Editing a minibinder against a bacterial ASCH domain-containing protein

The surface that the binder covered on its target, a bacterial ASCH domain-containing protein, consisted mostly of loops, with a few strand residues alongside. It offered exposed backbone, hydrophobic side chains and charges of both signs. All structures and binding changes described here were predicted by computer, not measured at the bench.

Target sequence: MKGLIIKPNWADLILSGKKTWEIRGSNTKIRGTIALIKSGTGMIFGTAVLTKSFHVTQTALDQGFRNHRIPETVEITYEKPHVWELTAVKRFEEPIPYTHPKGAVIWVNLPDELF

Starting binder, 83 residues: GNGYSFSDFTEEEQAELREDAEAFLENYKKRDEAKARIKKNGKKEKDVDEYEMLEDDLDIMMGDRKFRRFLPLFLKEKGITLN

In silico complex, binder last:
């Protein structure tokens, strides 16, 4: 299973179901069930289903707070921001440890046996 | 090289960007190693999957304006050339 590394504050919004749009700097071809990792923790906190990836305009970002939960005070630094749409969130009762690969910033390959 | 210097970034930004740049170099190396294994051994599913994931990581990192501006400064400081 692939795990997505997310800053803890944004990961909590996804895990609660409030944030369905993860904003990233490019498209992804990865689809289906992914693990949700809080960056810096060495732990997996849940899963979601990645259903779509699409480029968004600034107008769509301005109108999309309910989906992305990014306040106007937070600068989005991506040249071409993309929505990665996440659904079917499942929060684990207890987080699962994993071995963090050296250099991993976005994606991690996780052994299926962890789940 | 793009008219930026380290002073164009806050101390906090530089700390984060340096960590990201080190990770970028590691991913860049791993991506090239996966490509070399594919060339030598053929398109094994595990190696192709790893290559494509690492390509995705590198593309995402280069999509960030701050990182794209910072990386050349870091590489020059380290004396590193990427092909």
């Amino acid at each position: 299973m692939k795990g997505l590394i997310i800053k803890p504050n944004w990961a909590d919004l996804i895990l609660s179901g409030k944030k369905t749009w993860e904003i990233r700097g490019s498209n992804t071809k990865i689809r289906g069930t992914i693990a949700l990792i809080k960056s810096g923790t060495g732990m997996i906190f849940g899963t979601a289903v990645l259903t779509k990836s699409f480029h968004v305009t600034q107008t769509a970002l301005d109108q999309g707070f309910r989906n992305h939960r990014i306040p106007e005070t937070v600068e989005i630094t991506y040249e071409k921001p993309h929505v990665w749409e996440l659904t079917a969130v499942k929060r684990f009762e207890e987080p699962i440890p994993y071995t963090h690969p050296k250099g991993a910033v976005i994606w991690v390959n996780l052994p299926d046996e962890l789940f | 090289g793009n008219g930026y210097s380290f002073s164009d970034f806050t101390e906090e930004e530089q700390a984060e960007l340096r960590e990201d740049a080190e990770a970028f170099l590691e991913n860049y190396k791993k991506r090239d190693e996966a490509k070399a294994r594919i060339k030598k051994n053929g398109k094994k599913e595990k190696d192709v999957d790893e290559y494509e994931m690492l390509e995705d990581d590198l593309d995402i990192m280069m999509g960030d304006r701050k990182f794209r501006r910072f990386l050349p400064l870091f590489l020059k400081e380290k004396g590193i050339t990427l092909n």

Binder helix 1 lay against target K102 and G103. Helix 2 crossed target T28, I106 and W107, and the start of helix 3 met the target loop from E75 to E79. Each variant was made from, and compared with, the best design so far, called the parent sequence.

1. The edit I60D replaced a helix 2 isoleucine that rested against target W84 and I106. In silico, it raised the predicted affinity for the target. The aspartate kept contact with I106 and hydrogen-bonded to the backbone of target G25, while its own backbone bonded to target S26. Binder D57 also gained bonds to the target backbone at V105 and I106. A small polar group probably suited the exposed loop backbone better. I60D entered the parent sequence.

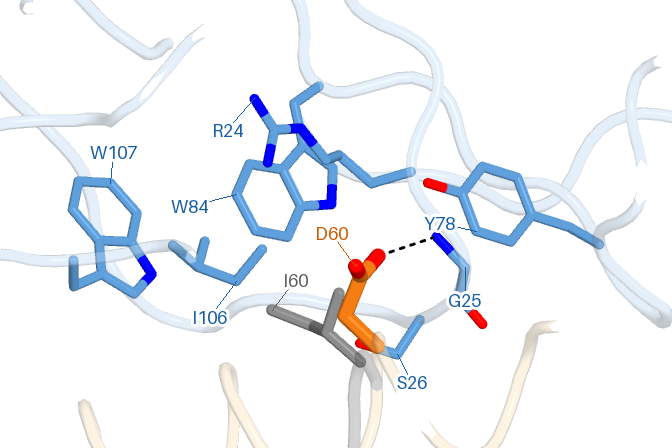
I60D, with the old side chain in gray, the new one in orange and target residues, including G25, S26, W84 and I106, in blue. Each close-up shows one of several predicted models, with close polar atoms joined by dashes; the text counts only contacts that most of the models share.

2. D57E lengthened a helix 2 aspartate that touched target I106 and hydrogen-bonded to the backbone from V105 to W107. Predicted binding was essentially unchanged. Glutamate kept those bonds and added contact with V105, but binder D56 lost its bond to target W107. Gains and losses may have offset each other, and the edit was not kept.

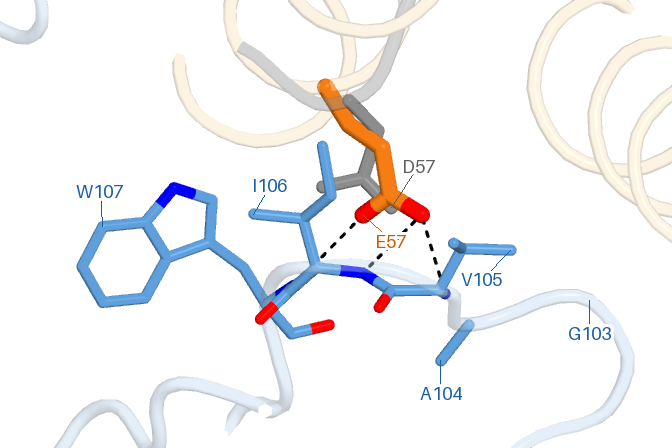
D57E beside target V105, I106 and W107.

3. R68Y exchanged a helix 3 arginine that formed a salt bridge with target E79. This aromatic edit left modelled binding about as it was. Tyrosine lay against E79 and hydrogen-bonded to it, while binder R65 gained a salt bridge with target E75. The charge at position 68 seemed dispensable, but the parent sequence stood.

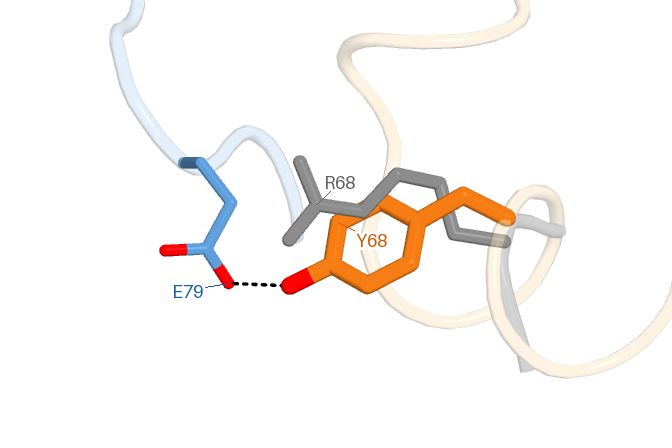
R68Y beside target E79.

4. K30E reversed the charge of a helix 1 lysine that hydrogen-bonded to the backbone of target K102. With K30E, the binder was predicted to grip the target worse. Glutamate only grazed K102, probably because it could not donate a hydrogen bond to a backbone carbonyl as lysine could. The lysine stayed.

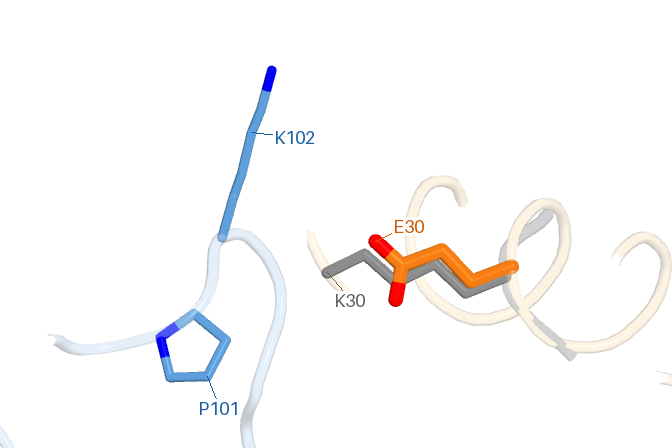
K30E near target P101 and K102.

5. D49H and D57T were made together on helix 2. Binder D49 had only brushed target K2, whereas D57 bonded to the target backbone from V105 to W107. In silico, the pair made little difference to expected affinity. H49 remained marginal. T57 touched target I106 without the backbone bonds, and binder D60 gained contact with target R24. Those bonds appeared less important than they looked, although compensation was possible. Neither edit was kept.

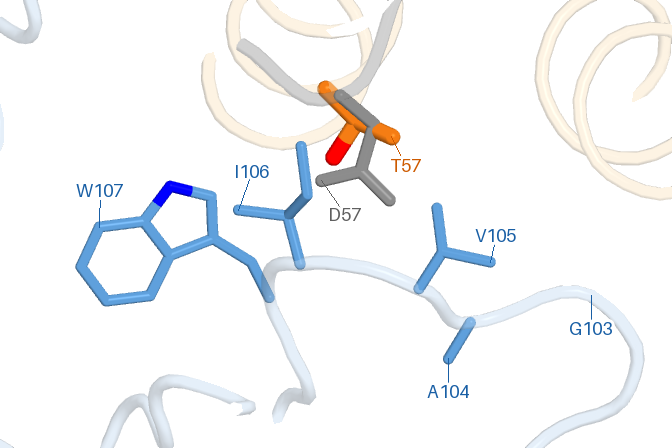
D57T with target residues G103 through W107.

6. K30D put a short acid in place of the binder lysine that reached the backbone of target K102. Predicted binding was impaired, and the variant was dropped. Aspartate found no lasting partner, and binder A23 lost contact with target G103. Both acids had now given the same result, suggesting that this site favored lysine's reach, charge or ability to donate a hydrogen bond.

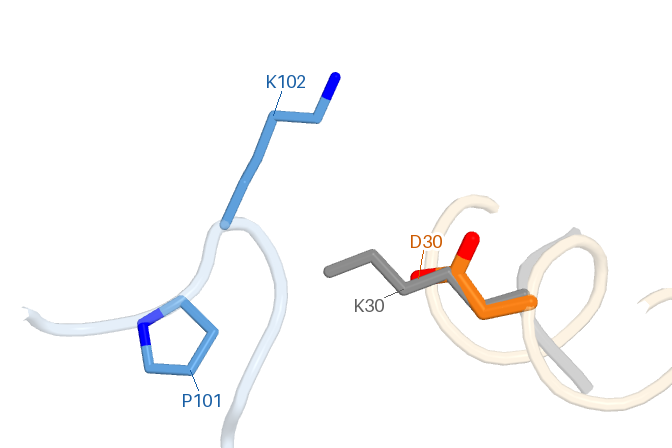
K30D near target P101 and K102.

7. N27S shortened a helix 1 asparagine that hydrogen-bonded to the backbone of target G103. This polar edit in the binder left computed binding much the same. Serine bonded to the same backbone, so its hydroxyl apparently could stand in for the amide. The parent sequence retained asparagine.

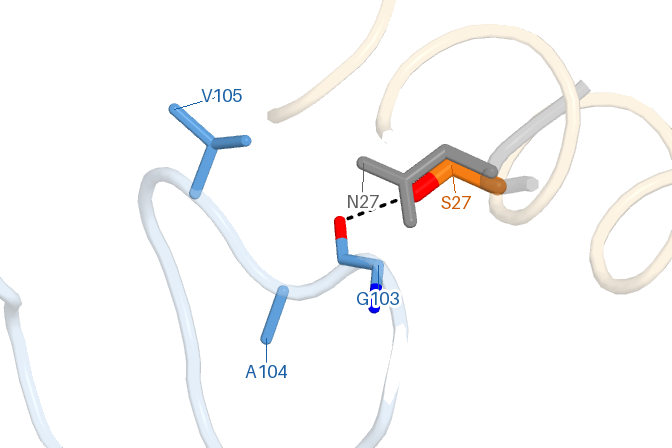
Binder N27S beside target G103, A104 and V105.

8. R65H replaced a helix 3 arginine that lay along target T77 and E79 and hydrogen-bonded to the backbone of I76 and Y78. With R65H, the modelled grip weakened. Histidine still nestled against the loop and kept a backbone-to-backbone bond with T77, but the side-chain bonds disappeared. Being shorter and mostly uncharged, it may have been a poorer match for this acidic loop. The edit was discarded.

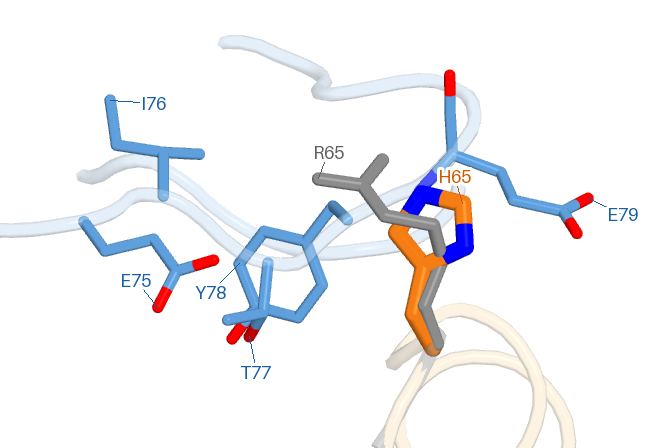
R65H against the target loop from E75 to E79.

9. The next variant combined D56Q and R65K. Binder D56 had touched and hydrogen-bonded to target T28 and W107, and R65 had bonded to the backbone of target I76 and Y78. In silico, the pair was not expected to alter affinity. Q56 kept its partners and also reached the backbone of target N27, although binder M53 lost contact with target K2 and V108. K65 gave up the same bonds that histidine had, hinting that charge or length mattered more there. Neither edit was carried forward.

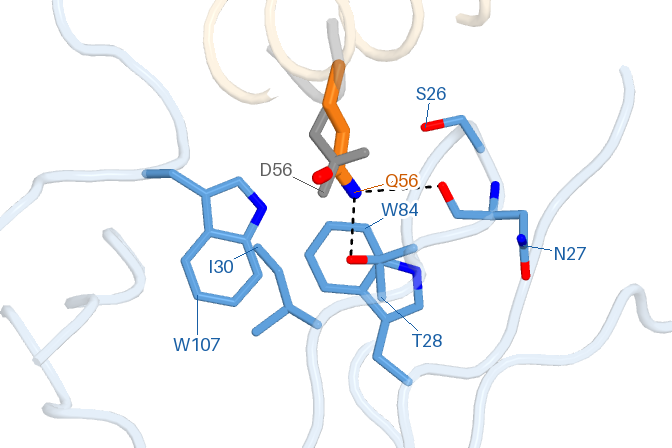
D56Q among target N27, T28 and W107.

10. N27Y and D56N changed the binder asparagine that bonded to target G103 and the aspartate that bonded to target T28 and W107. Predicted binding was severely impaired, and both edits were dropped. The binder could no longer be placed reliably, so no contacts explained the loss. Tyrosine may have crowded the loop, or the lost charge at position 56 may have mattered; the effects could not be separated.

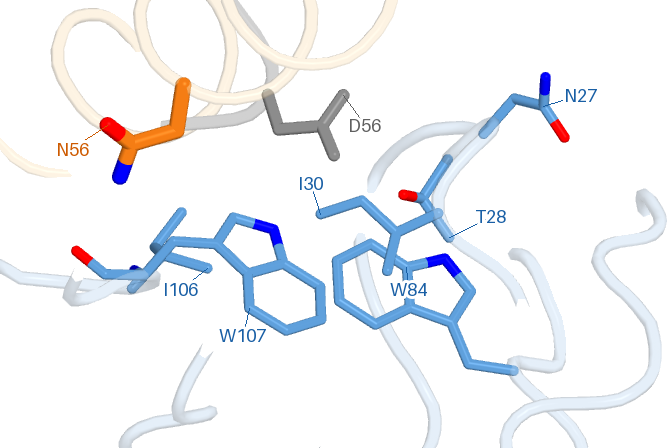
D56N with target T28, I30, W84 and W107.

11. D56E added a methylene to the helix 2 aspartate that engaged target T28 and W107. This conservative edit greatly strengthened predicted binding. Glutamate kept the hydrogen bonds to those residues and reached the backbone of target K29. Glutamine, of similar length, had brought no gain alongside R65K, so reach and a negatively charged carboxylate probably worked together. D56E joined I60D in the parent sequence.

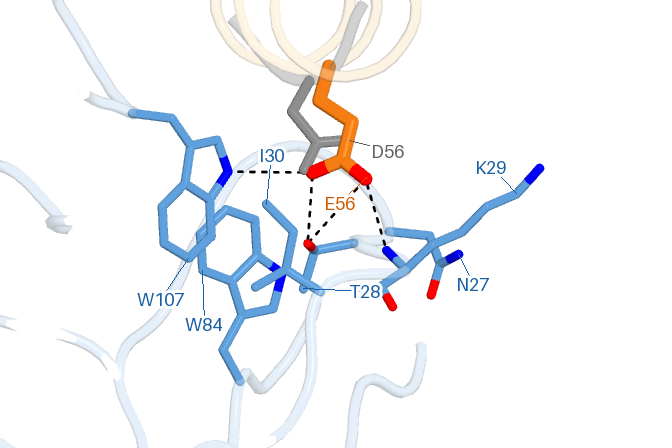
D56E among target T28, K29 and W107.

12. M53Y replaced a helix 2 methionine that nestled against target K2, W107 and N109. With M53Y, the binder was predicted to hold the target far less well. Tyrosine still touched K2 and N109 but lost W107, and binder D57 lost its bond to the backbone of target I106. The rigid ring probably could not follow the surface as flexible methionine did. Methionine was retained.

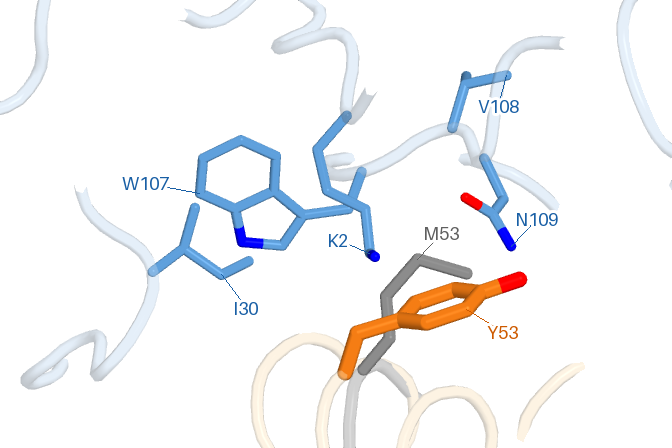
M53Y beside target K2, W107 and N109.

13. D20L on helix 1 and E50M on helix 2 replaced acids that had no persistent contact with the target. In silico, the pair raised expected affinity. L20 settled against target V105, while M50 only skimmed target N109. Binder D49 gained a hydrogen bond to N109, although binder E56 and D57 lost theirs to target W107, and D57 also to I106. Covering the hydrophobic V105 was a plausible cause, but neither edit was tested alone. Both entered the parent sequence.

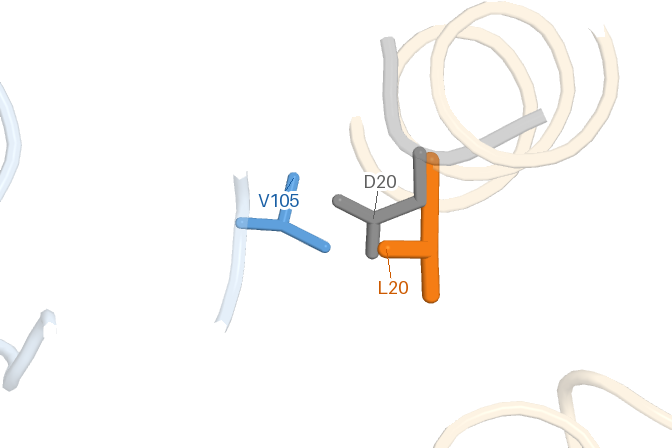
D20L beside target V105.

14. M53E put a charge in place of the binder methionine lying on target K2, W107 and N109. Computed binding was badly impaired, and the variant was dropped. No dependable arrangement of the complex emerged, leaving no contacts to inspect. Together with the tyrosine result, this suggested a need for a flexible, nonpolar side chain against W107.

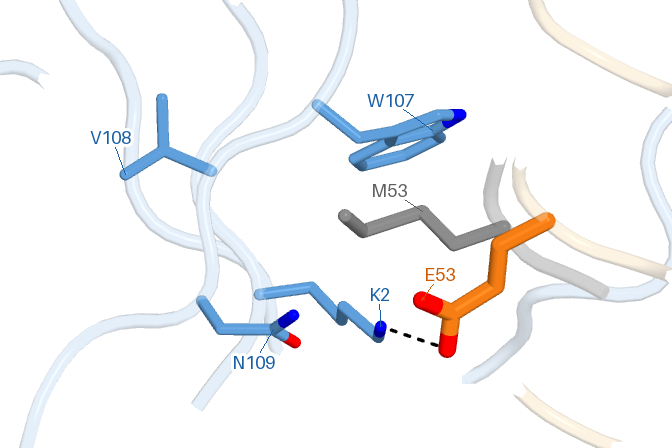
M53E with target K2, W107, V108 and N109.

15. R65K, now alone, replaced the binder arginine that bonded to the backbone of target I76 and Y78. This charge-preserving edit left predicted binding about where it was. Lysine lost those bonds but stayed against target T77 and E79. The earlier histidine penalty was therefore more likely due to charge or shape than to the missing bonds. Arginine remained in the parent sequence.

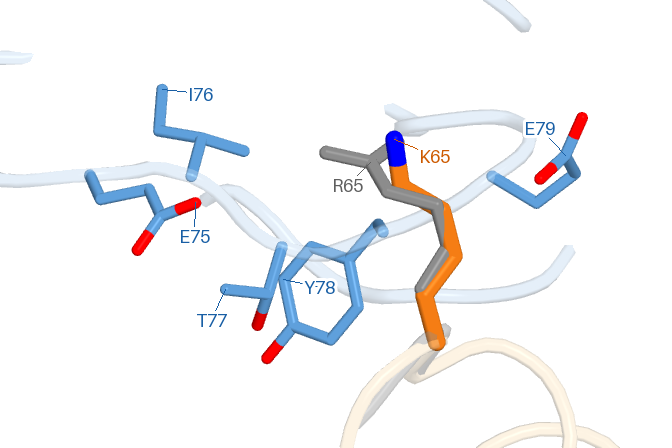
R65K against the target loop from E75 to E79.

16. R68K exchanged the binder arginine that leaned on target E79 and paired with its charge. With R68K, the modelled grip was about the same. Lysine lost the close packing but preserved the salt bridge, consistent with a tolerant position. The edit was not adopted.

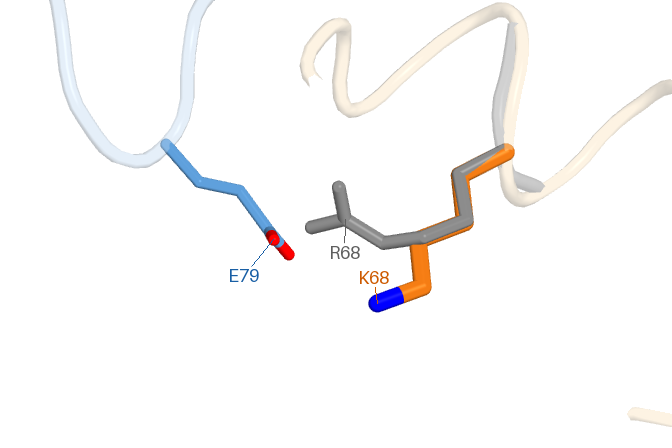
R68K beside target E79.

17. E56W and G63K both enlarged helix 2 residues. Binder E56 had bonded to target T28 and the K29 backbone, and G63 had shared a backbone-to-backbone bond with target E79. In silico, the pair sharply lowered predicted affinity. The binder's placement became too uncertain to assign contacts. Tryptophan may have disrupted a polar site, or lysine may have strained a helix end suited to glycine. Neither could be singled out, and both were discarded.

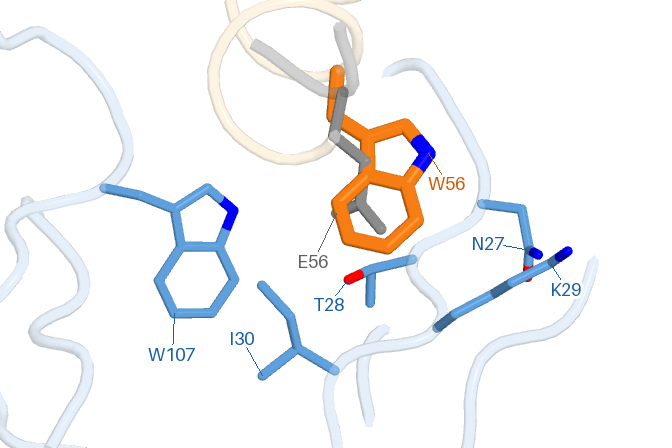
E56W with target T28, K29, I30 and W107.

18. D57S and R68K altered the binder aspartate now resting on target I106 and W107 and the arginine paired with target E79. Predicted binding was roughly unchanged. S57 touched only I106, K68 made no consistent contact, and binder D60 traded packing against target G25 for R24. Both edited positions again seemed forgiving, and the parent sequence stood.

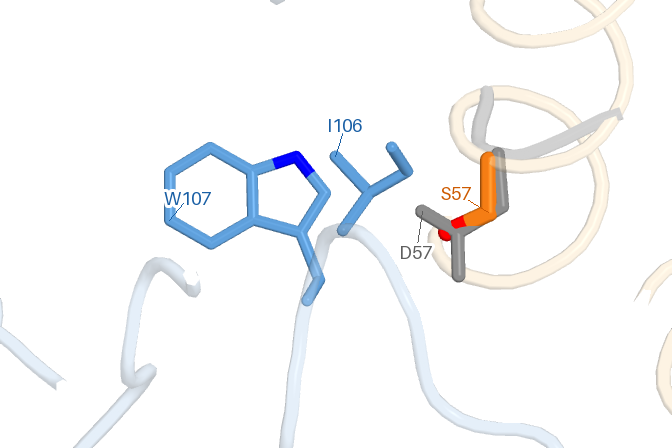
D57S beside target I106 and W107.

The best design carried D20L, E50M, D56E and I60D. Its interface was modelled with confidence, and its predicted binding was far better than that of the starting binder.

Final binder: GNGYSFSDFTEEEQAELRELAEAFLENYKKRDEAKARIKKNGKKEKDVDMYEMLEEDLDDMMGDRKFRRFLPLFLKEKGITLN

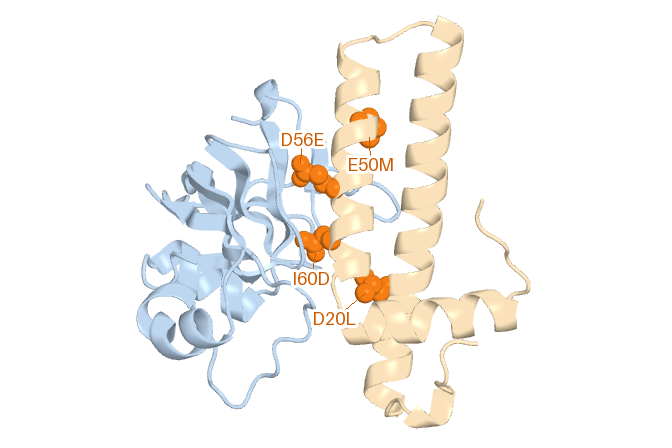
The whole final complex, with the target in pale blue, the binder in pale orange and side chains that differ from the start as orange spheres.

Against this target, the predictions favored a binder anchored by helix 2, with flexible, nonpolar methionine at 53 against target W107, glutamate at 56 reaching target T28 and K29, and aspartate at 60 beside target G25 and S26. On either side, they favored lysine at binder position 30 for the target K102 backbone, and arginine or lysine at 65 for the acidic loop. Leucine at binder position 20, covering target V105, and methionine at 50 were favored as a pair. Binder positions 57 and 68 tolerated every replacement tried, and 27 accepted either asparagine or serine.

The predictions argued against acids at binder position 30, tyrosine or glutamate at 53, and histidine at 65. They also strongly disfavored N27Y with D56N and E56W with G63K, although the responsible edit in each pair remained unknown.